The target is a peptidase M10 serralysin C-terminal domain-containing protein from Sphingomonas sp. NBWT7: MNGGSGNDTLLSSSGGGITRGGDGNDTIRGYGLVLGDAGSDTFVYDATSSYSGATIGDFTRGEDKMDLSALDIDYNNLSFIRAENYLVVFVVDDAGNYTGQGFAAKDVPFLLESDFLF

The starting binder is a nanobody: QVQLQESGGGLVQAGGSLRLSCAASGQTSSIFVMGWFRQAPGKEREFVALIFLRDGVAYYADSVQGRFTISRDNAETTVYLQMNSLKPEDTAVYYCAANLNRRNNYDYDNFYWGQGTQVTVSS

Predicted starting complex, target first:
Amino acid sequence: MNGGSGNDTLLSSSGGGITRGGDGNDTIRGYGLVLGDAGSDTFVYDATSSYSGATIGDFTRGEDKMDLSALDIDYNNLSFIRAENYLVVFVVDDAGNYTGQGFAAKDVPFLLESDFLF
Amino acid sequence: QVQLQESGGGLVQAGGSLRLSCAASGQTSSIFVMGWFRQAPGKEREFVALIFLRDGVAYYADSVQGRFTISRDNAETTVYLQMNSLKPEDTAVYYCAANLNRRNNYDYDNFYWGQGTQVTVSS
């Protein structure tokens, strides 16, 4: 699934594959491998797409954002695991229990609060 | 709080297979993810595989992709590493890991560790 040029809003189907924003500032919600390509892209994770296994393959810190605003959480509800070139992000509730929501960012050394929208 | 016990290591010829197991015990209800790391003599511990227990999503080191498969047994909080097409470079102590760090946005390598099981692949 490819957005092409322009500022696109993409909602990929379940079942995997690759979703690309293309050029422009895109808003992307997807399963499997998700790529923003060029531009300042927003990767959306919300309660209706609560799944683990989505991978953002080209997140650019300072340019792209991960939008978690639908989850009603803050940065202290995030926990991280380094798995070689994957940074695995998962959500914990205020008691510290895994909520079942998570994703990964490939080739990203770290993520800070400023990389997210809450 | 959580104890991890590896088994299944041993000596195998190149091209062979082994299956490692890791059973978690103790306060296992808080474990979300388990995995395998390995350490060869004189080298740093390196990532091998990781699995989310809830949905079975797995991640692999590039060096083992396509040869190793991590899987889980939800009923027993146990993970397995099926290692096929083994190479001498896979020789290491293999460590089971579990992530119990519920609020960790600053320390990405904070795992509970098993004691390790030796895998030796002869040429």
């Amino acid at each position: 699934m490819n957005g092409g040029s322009g500022n696109d809003t993409l909602l990929s189907s379940s079942g995997g594959g690759i979703t690309r924003g293309g050029d422009g500032n895109d808003t992307i919600r997807g399963y499997g491998l998700v790529l923003g390509d060029a531009g300042s892209d927003t990767f959306v994770y919300d309660a209706t797409s609560s799944y683990s296994g989505a991978t953002i393959g080209d997140f650019t810190r300072g340019e792209d954002k991960m939008d978690l605003s639908a989850l009603d959480i803050d940065y202290n509800n995030l926990s991280f695991i380094r798995a070689e070139n994957y940074l695995v992000v998962f959500v914990v509730d205020d008691a510290g229990n895994y909520t079942g929501q998570g994703f990964a960012a490939k080739d990203v050394p770290f993520l800070l609060e400023s990389d997210f929208l809450f | 709080q959580v104890q991890l016990q590896e088994s299944g290591g041993g000596l195998v010829q190149a091209g062979g297979s082994l299956r490692l197991s890791c059973a978690a015990s103790g306060q296992t209800s808080s474990i979300f993810v388990m995995g395998w790391f390995r350490q060869a003599p004189g080298k740093e511990r390196e990532f091998v595989a990781l699995i989310f227990l809830r949905d079975g999503v797995a991640y692999y080191a590039d060096s083992v992709q396509g040869r190793f498969t991590i899987s889980r047994d939800n009923a027993e909080t146990t993970v397995y590493l099926q290692m096929n097409s083994l190479k001498p470079e896979d020789t290491a102590v293999y460590y089971c890991a579990a992530n119990l760090n519920r609020r960790n946005n600053y320390d990405y390598d904070n795992f509970y560790w098993g004691q390790g099981t030796q895998v030796t692949v002869s040429s």

The site centers on target strands bearing Phe80, Ile81, Val88 and Phe90, flanked by a helix containing Tyr75 and a loop containing Tyr98. The binder meets it with all three CDR loops and some framework. Numbering is sequential along each chain, not by an antibody scheme. All structures and outcomes here are computed rather than measured.

## Variant 1: F52Y, R54S, R103K

In this binder, F52Y, R54S and R103K together are predicted to reduce binding sharply. In the starting design, Phe52 lies against the target's Val88, Phe90 and Tyr98, Arg54 hydrogen-bonds to the target's Thr99 backbone, and Arg103 forms a salt bridge with its Asp94. The variant has no reliable pose, so we cannot tell which replacement matters.

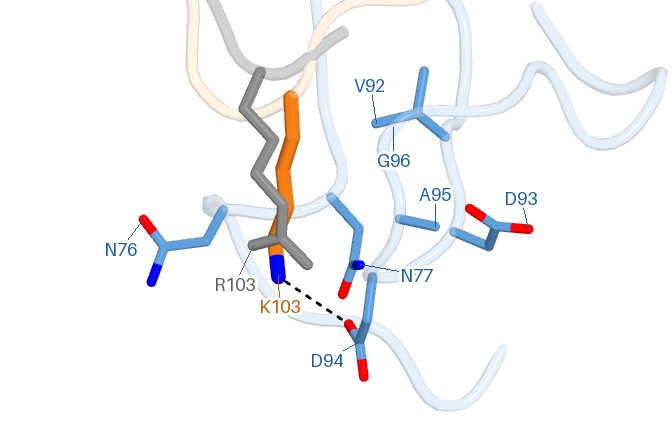
R103K near target Asp94, with the old side chain gray, the new one orange and the target's residues blue. Each close-up shows one of several predicted models, with close polar atoms joined by dashes; the text follows the consensus of the predictions, so the two can differ.

## Variant 2: F32Y, Y59W, R102V

With F32Y, Y59W and R102V, the binder is expected to hold the target less tightly. Originally, Phe32 contacts target Phe90 and Tyr98, Tyr59 contacts target Tyr86, Val88 and Ala104, and Arg102 contacts target Gly96. An added hydroxyl or a larger ring might disturb this packing, but the new pose is too uncertain to say.

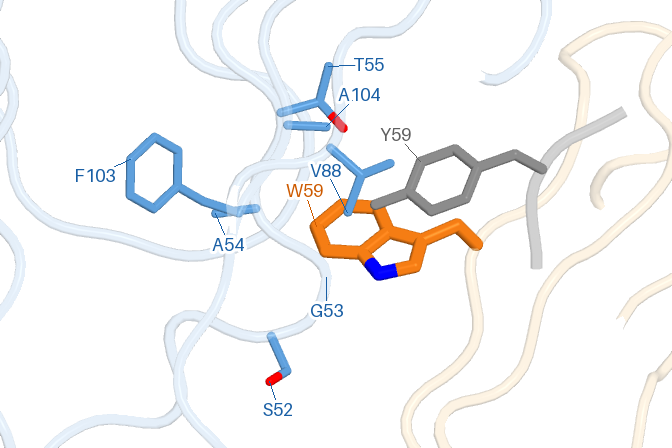
Y59W beside target Val88, Phe103 and Ala104.

## Variant 3: Y108F

Y108F lowers predicted binding relative to the current lead, still the starting design. In CDR3, Tyr108 rests on target Phe80, Arg82, Leu87 and Phe110 and makes a backbone hydrogen bond with Arg82. Phenylalanine keeps only the Arg82 packing, and the binder's Asn104 and Asn105 lose contacts too. The hydroxyl may help position the loop.

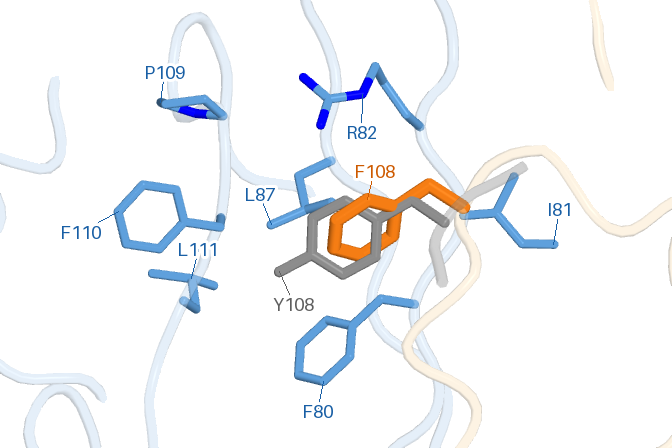
Y108F among target Phe80, Arg82, Leu87 and Phe110.

## Variant 4: R54L, D55P, R102K

In the variant with R54L, D55P and R102K, the modelled association is weaker than in the current lead. Leu54 makes a backbone hydrogen bond to target Tyr98 in place of arginine's packing and Thr99 bond. Pro55 cannot reproduce aspartate's hydrogen bond to target Ser52, and Lys102 only grazes target Gly96. CDR3 also loses backbone bonds, so the cost may be shared.

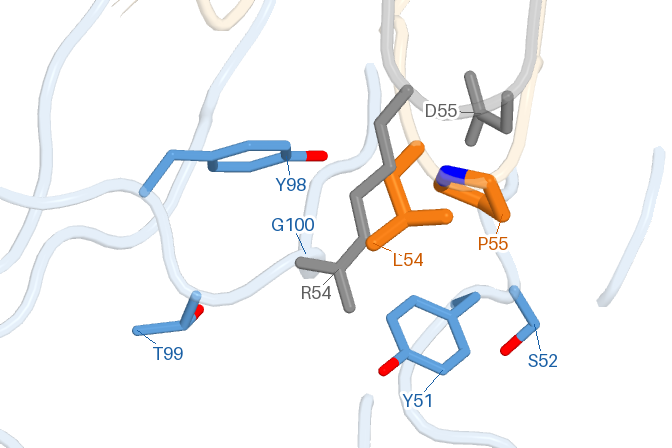
R54L and D55P near target Ser52, Tyr98 and Thr99.

## Variant 5: V57E

Against the current lead, V57E loses on predicted affinity. Val57 in CDR2 sits against target Ser52, whereas the glutamate variant has no dependable pose. A longer, charged side chain may be hard to accommodate there.

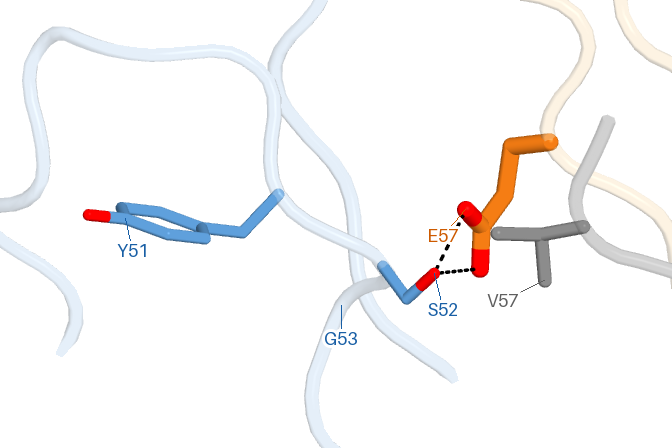
V57E beside target Tyr51, Ser52 and Gly53.

## Variant 6: N104Y

Given N104Y, the binder is expected to bind about as strongly as before. Asn104 pairs its backbone with that of target Phe80, while Tyr104 instead pairs with and leans on target Asn76. The binder's Asn105 and Tyr108 lose contacts, so gains and losses may cancel. The replacement is not kept.

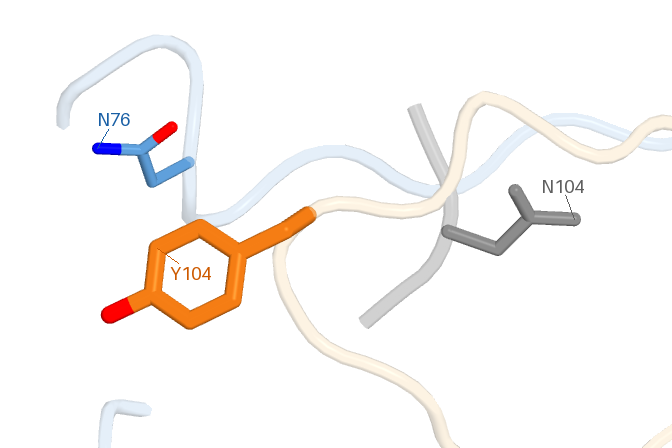
N104Y near target Asn76, with the old binder laid onto the new pose.

## Variant 7: Y106L

In this binder, Y106L boosts predicted binding. Neither side chain at this CDR3 position touches the target consistently, so the effect is probably indirect. The framework gains contacts: Phe37 meets target Ala83 and Glu84, and Arg45 forms a salt bridge with Glu84. These may outweigh the bonds that Arg103 and Asn104 lose. This variant becomes the current lead.

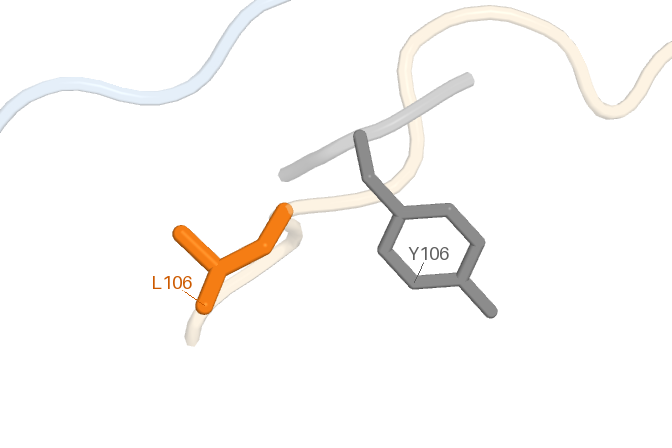
Y106L, with the old binder laid onto the new pose and no target residue close enough to draw.

## Variant 8: D55N, N104R, Y108W

With D55N, N104R and Y108W, the binder is predicted to grip the target more tightly. Asn104 only brushes target Ser79 in the current lead, but Arg104 reaches target Tyr75 and Phe80, plausibly because its long side chain suits aromatic surfaces. Asn55 stays against target Tyr98 without aspartate's hydrogen bond, and Trp108 retains only the packing on target Arg82. The binder's Tyr60 and Gln65 also gain contacts. No single replacement can be credited, and all three carry forward.

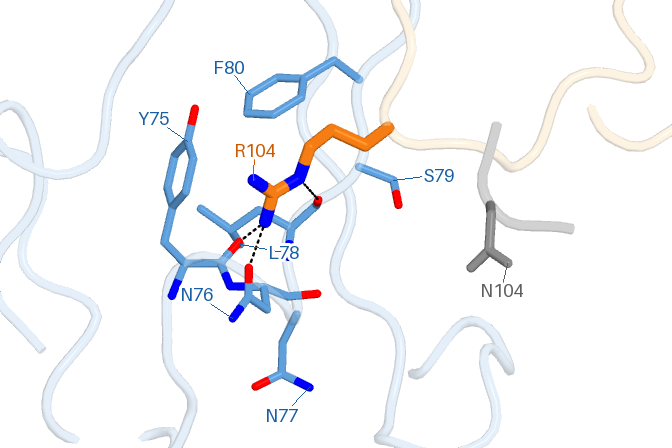
N104R beside target Tyr75 and Phe80, with the old binder laid onto the new pose.

## Variant 9: F52W, A58L

F52W with A58L sends predicted binding far below that of the current lead. Phe52 sits on target Val88, Phe90 and Tyr98, while Ala58 scarcely reaches target Ser52. Both replacements add bulk, so crowding is plausible, though no trustworthy pose emerges to show it.

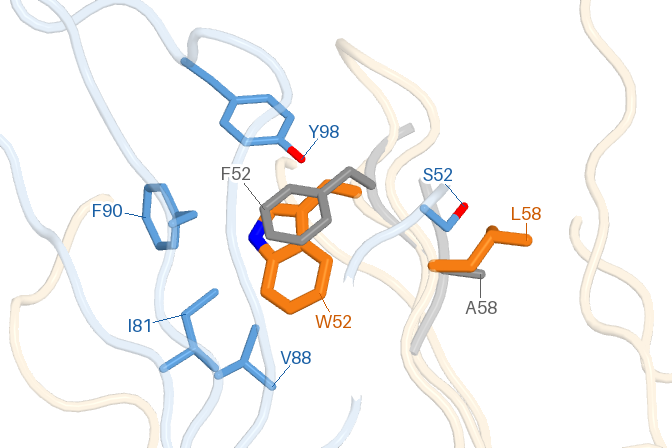
F52W and A58L near target Ser52, Val88, Phe90 and Tyr98, with the variant laid onto the earlier design's pose.

## Variant 10: V57S, R104D

In the variant with V57S and R104D, the computed association is much weaker than in the current lead. Val57 makes only glancing contacts, whereas Arg104 lies on target Tyr75 and Phe80. Short, acidic aspartate seems a poor substitute there, but the pose is unresolved and serine may contribute.

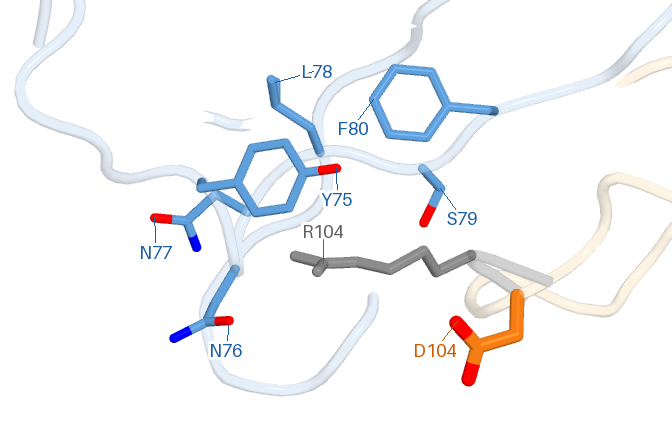
R104D near target Tyr75 and Phe80.

## Variant 11: R54K, N99G, N105T

Against the current lead, the combination of R54K, N99G and N105T loses on predicted affinity. Lys54 contacts target Tyr98 and Thr99 more closely than arginine does and hydrogen-bonds to the Thr99 backbone. Gly99 gives up a faint contact with target Ile81, and Thr105 gains one with target Phe80. These contacts do not explain the decline.

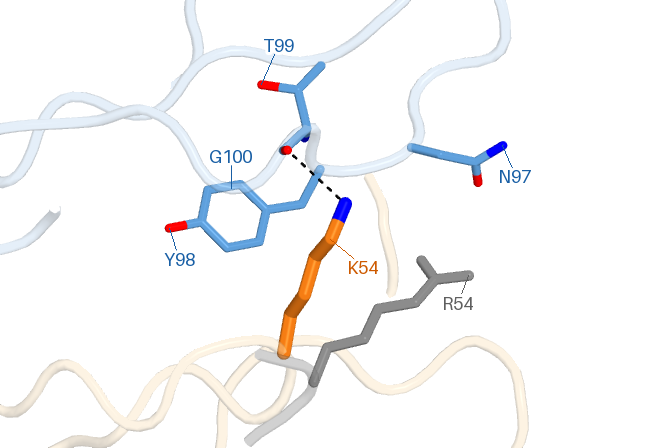
R54K beside target Tyr98 and Thr99.

## Variant 12: N99G

Given N99G alone, the binder is expected to bind less strongly. Asn99 hardly touches target Ile81, yet with glycine the pose shifts, and the binder's Phe32, Val33 and Phe37 lose packing on target Tyr98, Ile81 and Ala83, respectively. Asparagine may support a CDR3 shape that flexible glycine cannot hold.

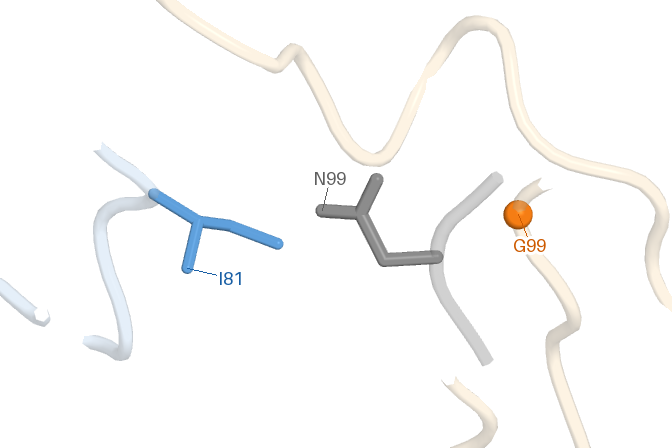
N99G near target Ile81.

## Variant 13: R54K

In this binder, R54K alone leaves predicted binding about unchanged. Arg54 only skims target Asn97 and Tyr98, and lysine keeps the charge without any lasting contact. This points to N99G as the likelier cause of the loss in variant 11. The current lead stays.

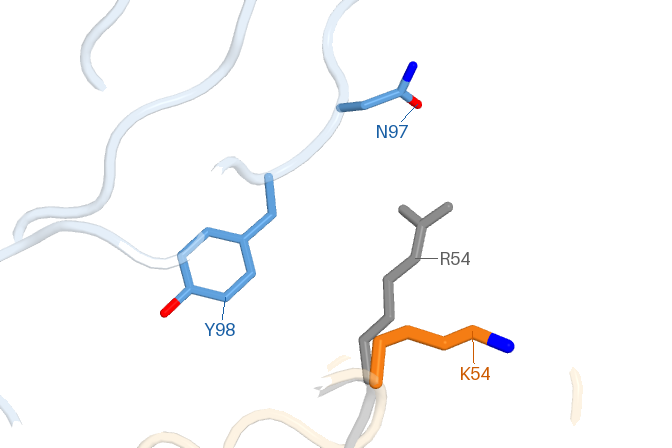
R54K near target Asn97 and Tyr98.

## Variant 14: F52L

With F52L, the binder is predicted to hold the target far less tightly. Leucine keeps contact with target Tyr98 but loses Val88 and Phe90, and the binder's Tyr59 loses contacts as well. New CDR3 backbone bonds to target Phe80 do not compensate. This hydrophobic patch seems to need phenylalanine's size and flat shape, consistent with the poor predictions for variants containing Tyr52 or Trp52.

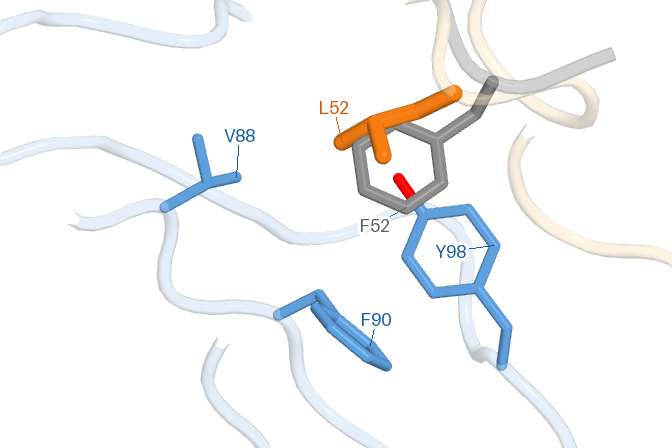
F52L against target Val88, Phe90 and Tyr98.

## Variant 15: N105Q, N110D

N105Q with N110D raises predicted binding above that of the current lead. Neither original asparagine has a stable target contact. Gln105, one carbon longer, reaches target Phe80, while Asp110 makes no steady contact. The binder's Phe52 and Asn55 move from target Tyr98 to Gly100 and Thr99, respectively. Glutamine's reach may help, but the replacements are not tested separately. Both carry forward.

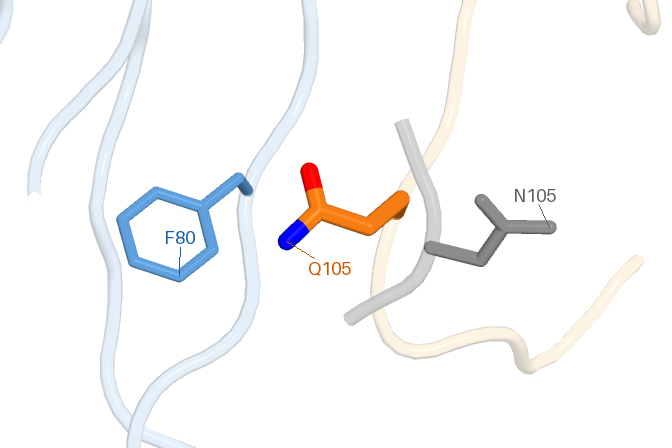
N105Q beside target Phe80.

## Variant 16: F32M, R104N, D107N

In the variant with F32M, R104N and D107N, the modelled association is far weaker than in the current lead. Phe32 spans target Ile81, Phe90 and Tyr98, but methionine keeps only Phe90. Arg104 packs on target Tyr75 and hydrogen-bonds to the backbone of Tyr75, Leu78 and Phe80, whereas asparagine makes only a backbone bond to target Ser79. Asn107 loses aspartate's contact with target Arg82, perhaps for lack of charge. Any of these losses could contribute.

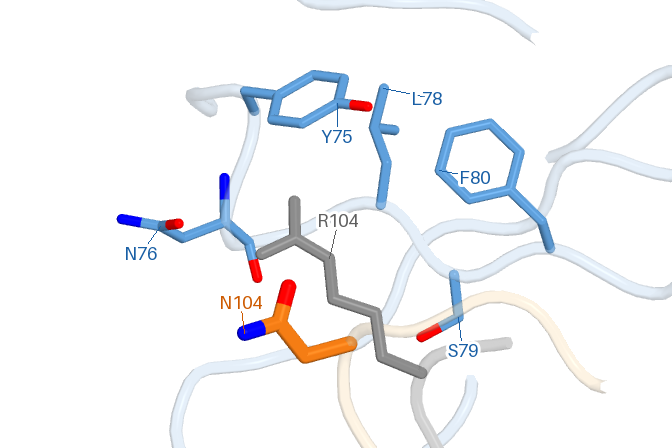
R104N near target Tyr75, Leu78, Ser79 and Phe80.

## What the predictions favor

Variant 15 is the best design overall, with a confidently modelled interface and predicted binding far stronger than at the start. It carries D55N, N104R, N105Q, Y106L, Y108W and N110D.

Its sequence is: QVQLQESGGGLVQAGGSLRLSCAASGQTSSIFVMGWFRQAPGKEREFVALIFLRNGVAYYADSVQGRFTISRDNAETTVYLQMNSLKPEDTAVYYCAANLNRRRQLDWDDFYWGQGTQVTVSS

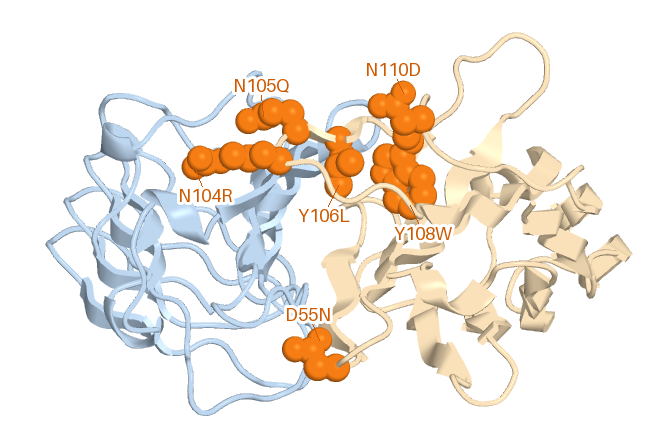
The whole final complex, with the target pale blue, the binder pale orange and side chains that differ from the start as orange spheres.

The predictions favor aromatic cover for the target's Ile81, Val88 and Phe90. Phenylalanine at binder position 52 has the clearest support, while Phe32 and Tyr59 are supported by their contacts and by combined replacements. They also favor a CDR3 whose backbone pairs with target Phe80 and Arg82, with long polar side chains, Arg104 and Gln105, reaching Tyr75 and Phe80. Leucine is preferred to tyrosine at binder position 106. In the final model, the binder's Arg45 and Asp62 add salt bridges to target Glu84 and Lys106.

The predictions disfavor binder Leu52, Glu57, Gly99 and, in the starting design, Phe108. Larger rings at position 52 and a return to short side chains at 104 also fare poorly, though only tested alongside other replacements.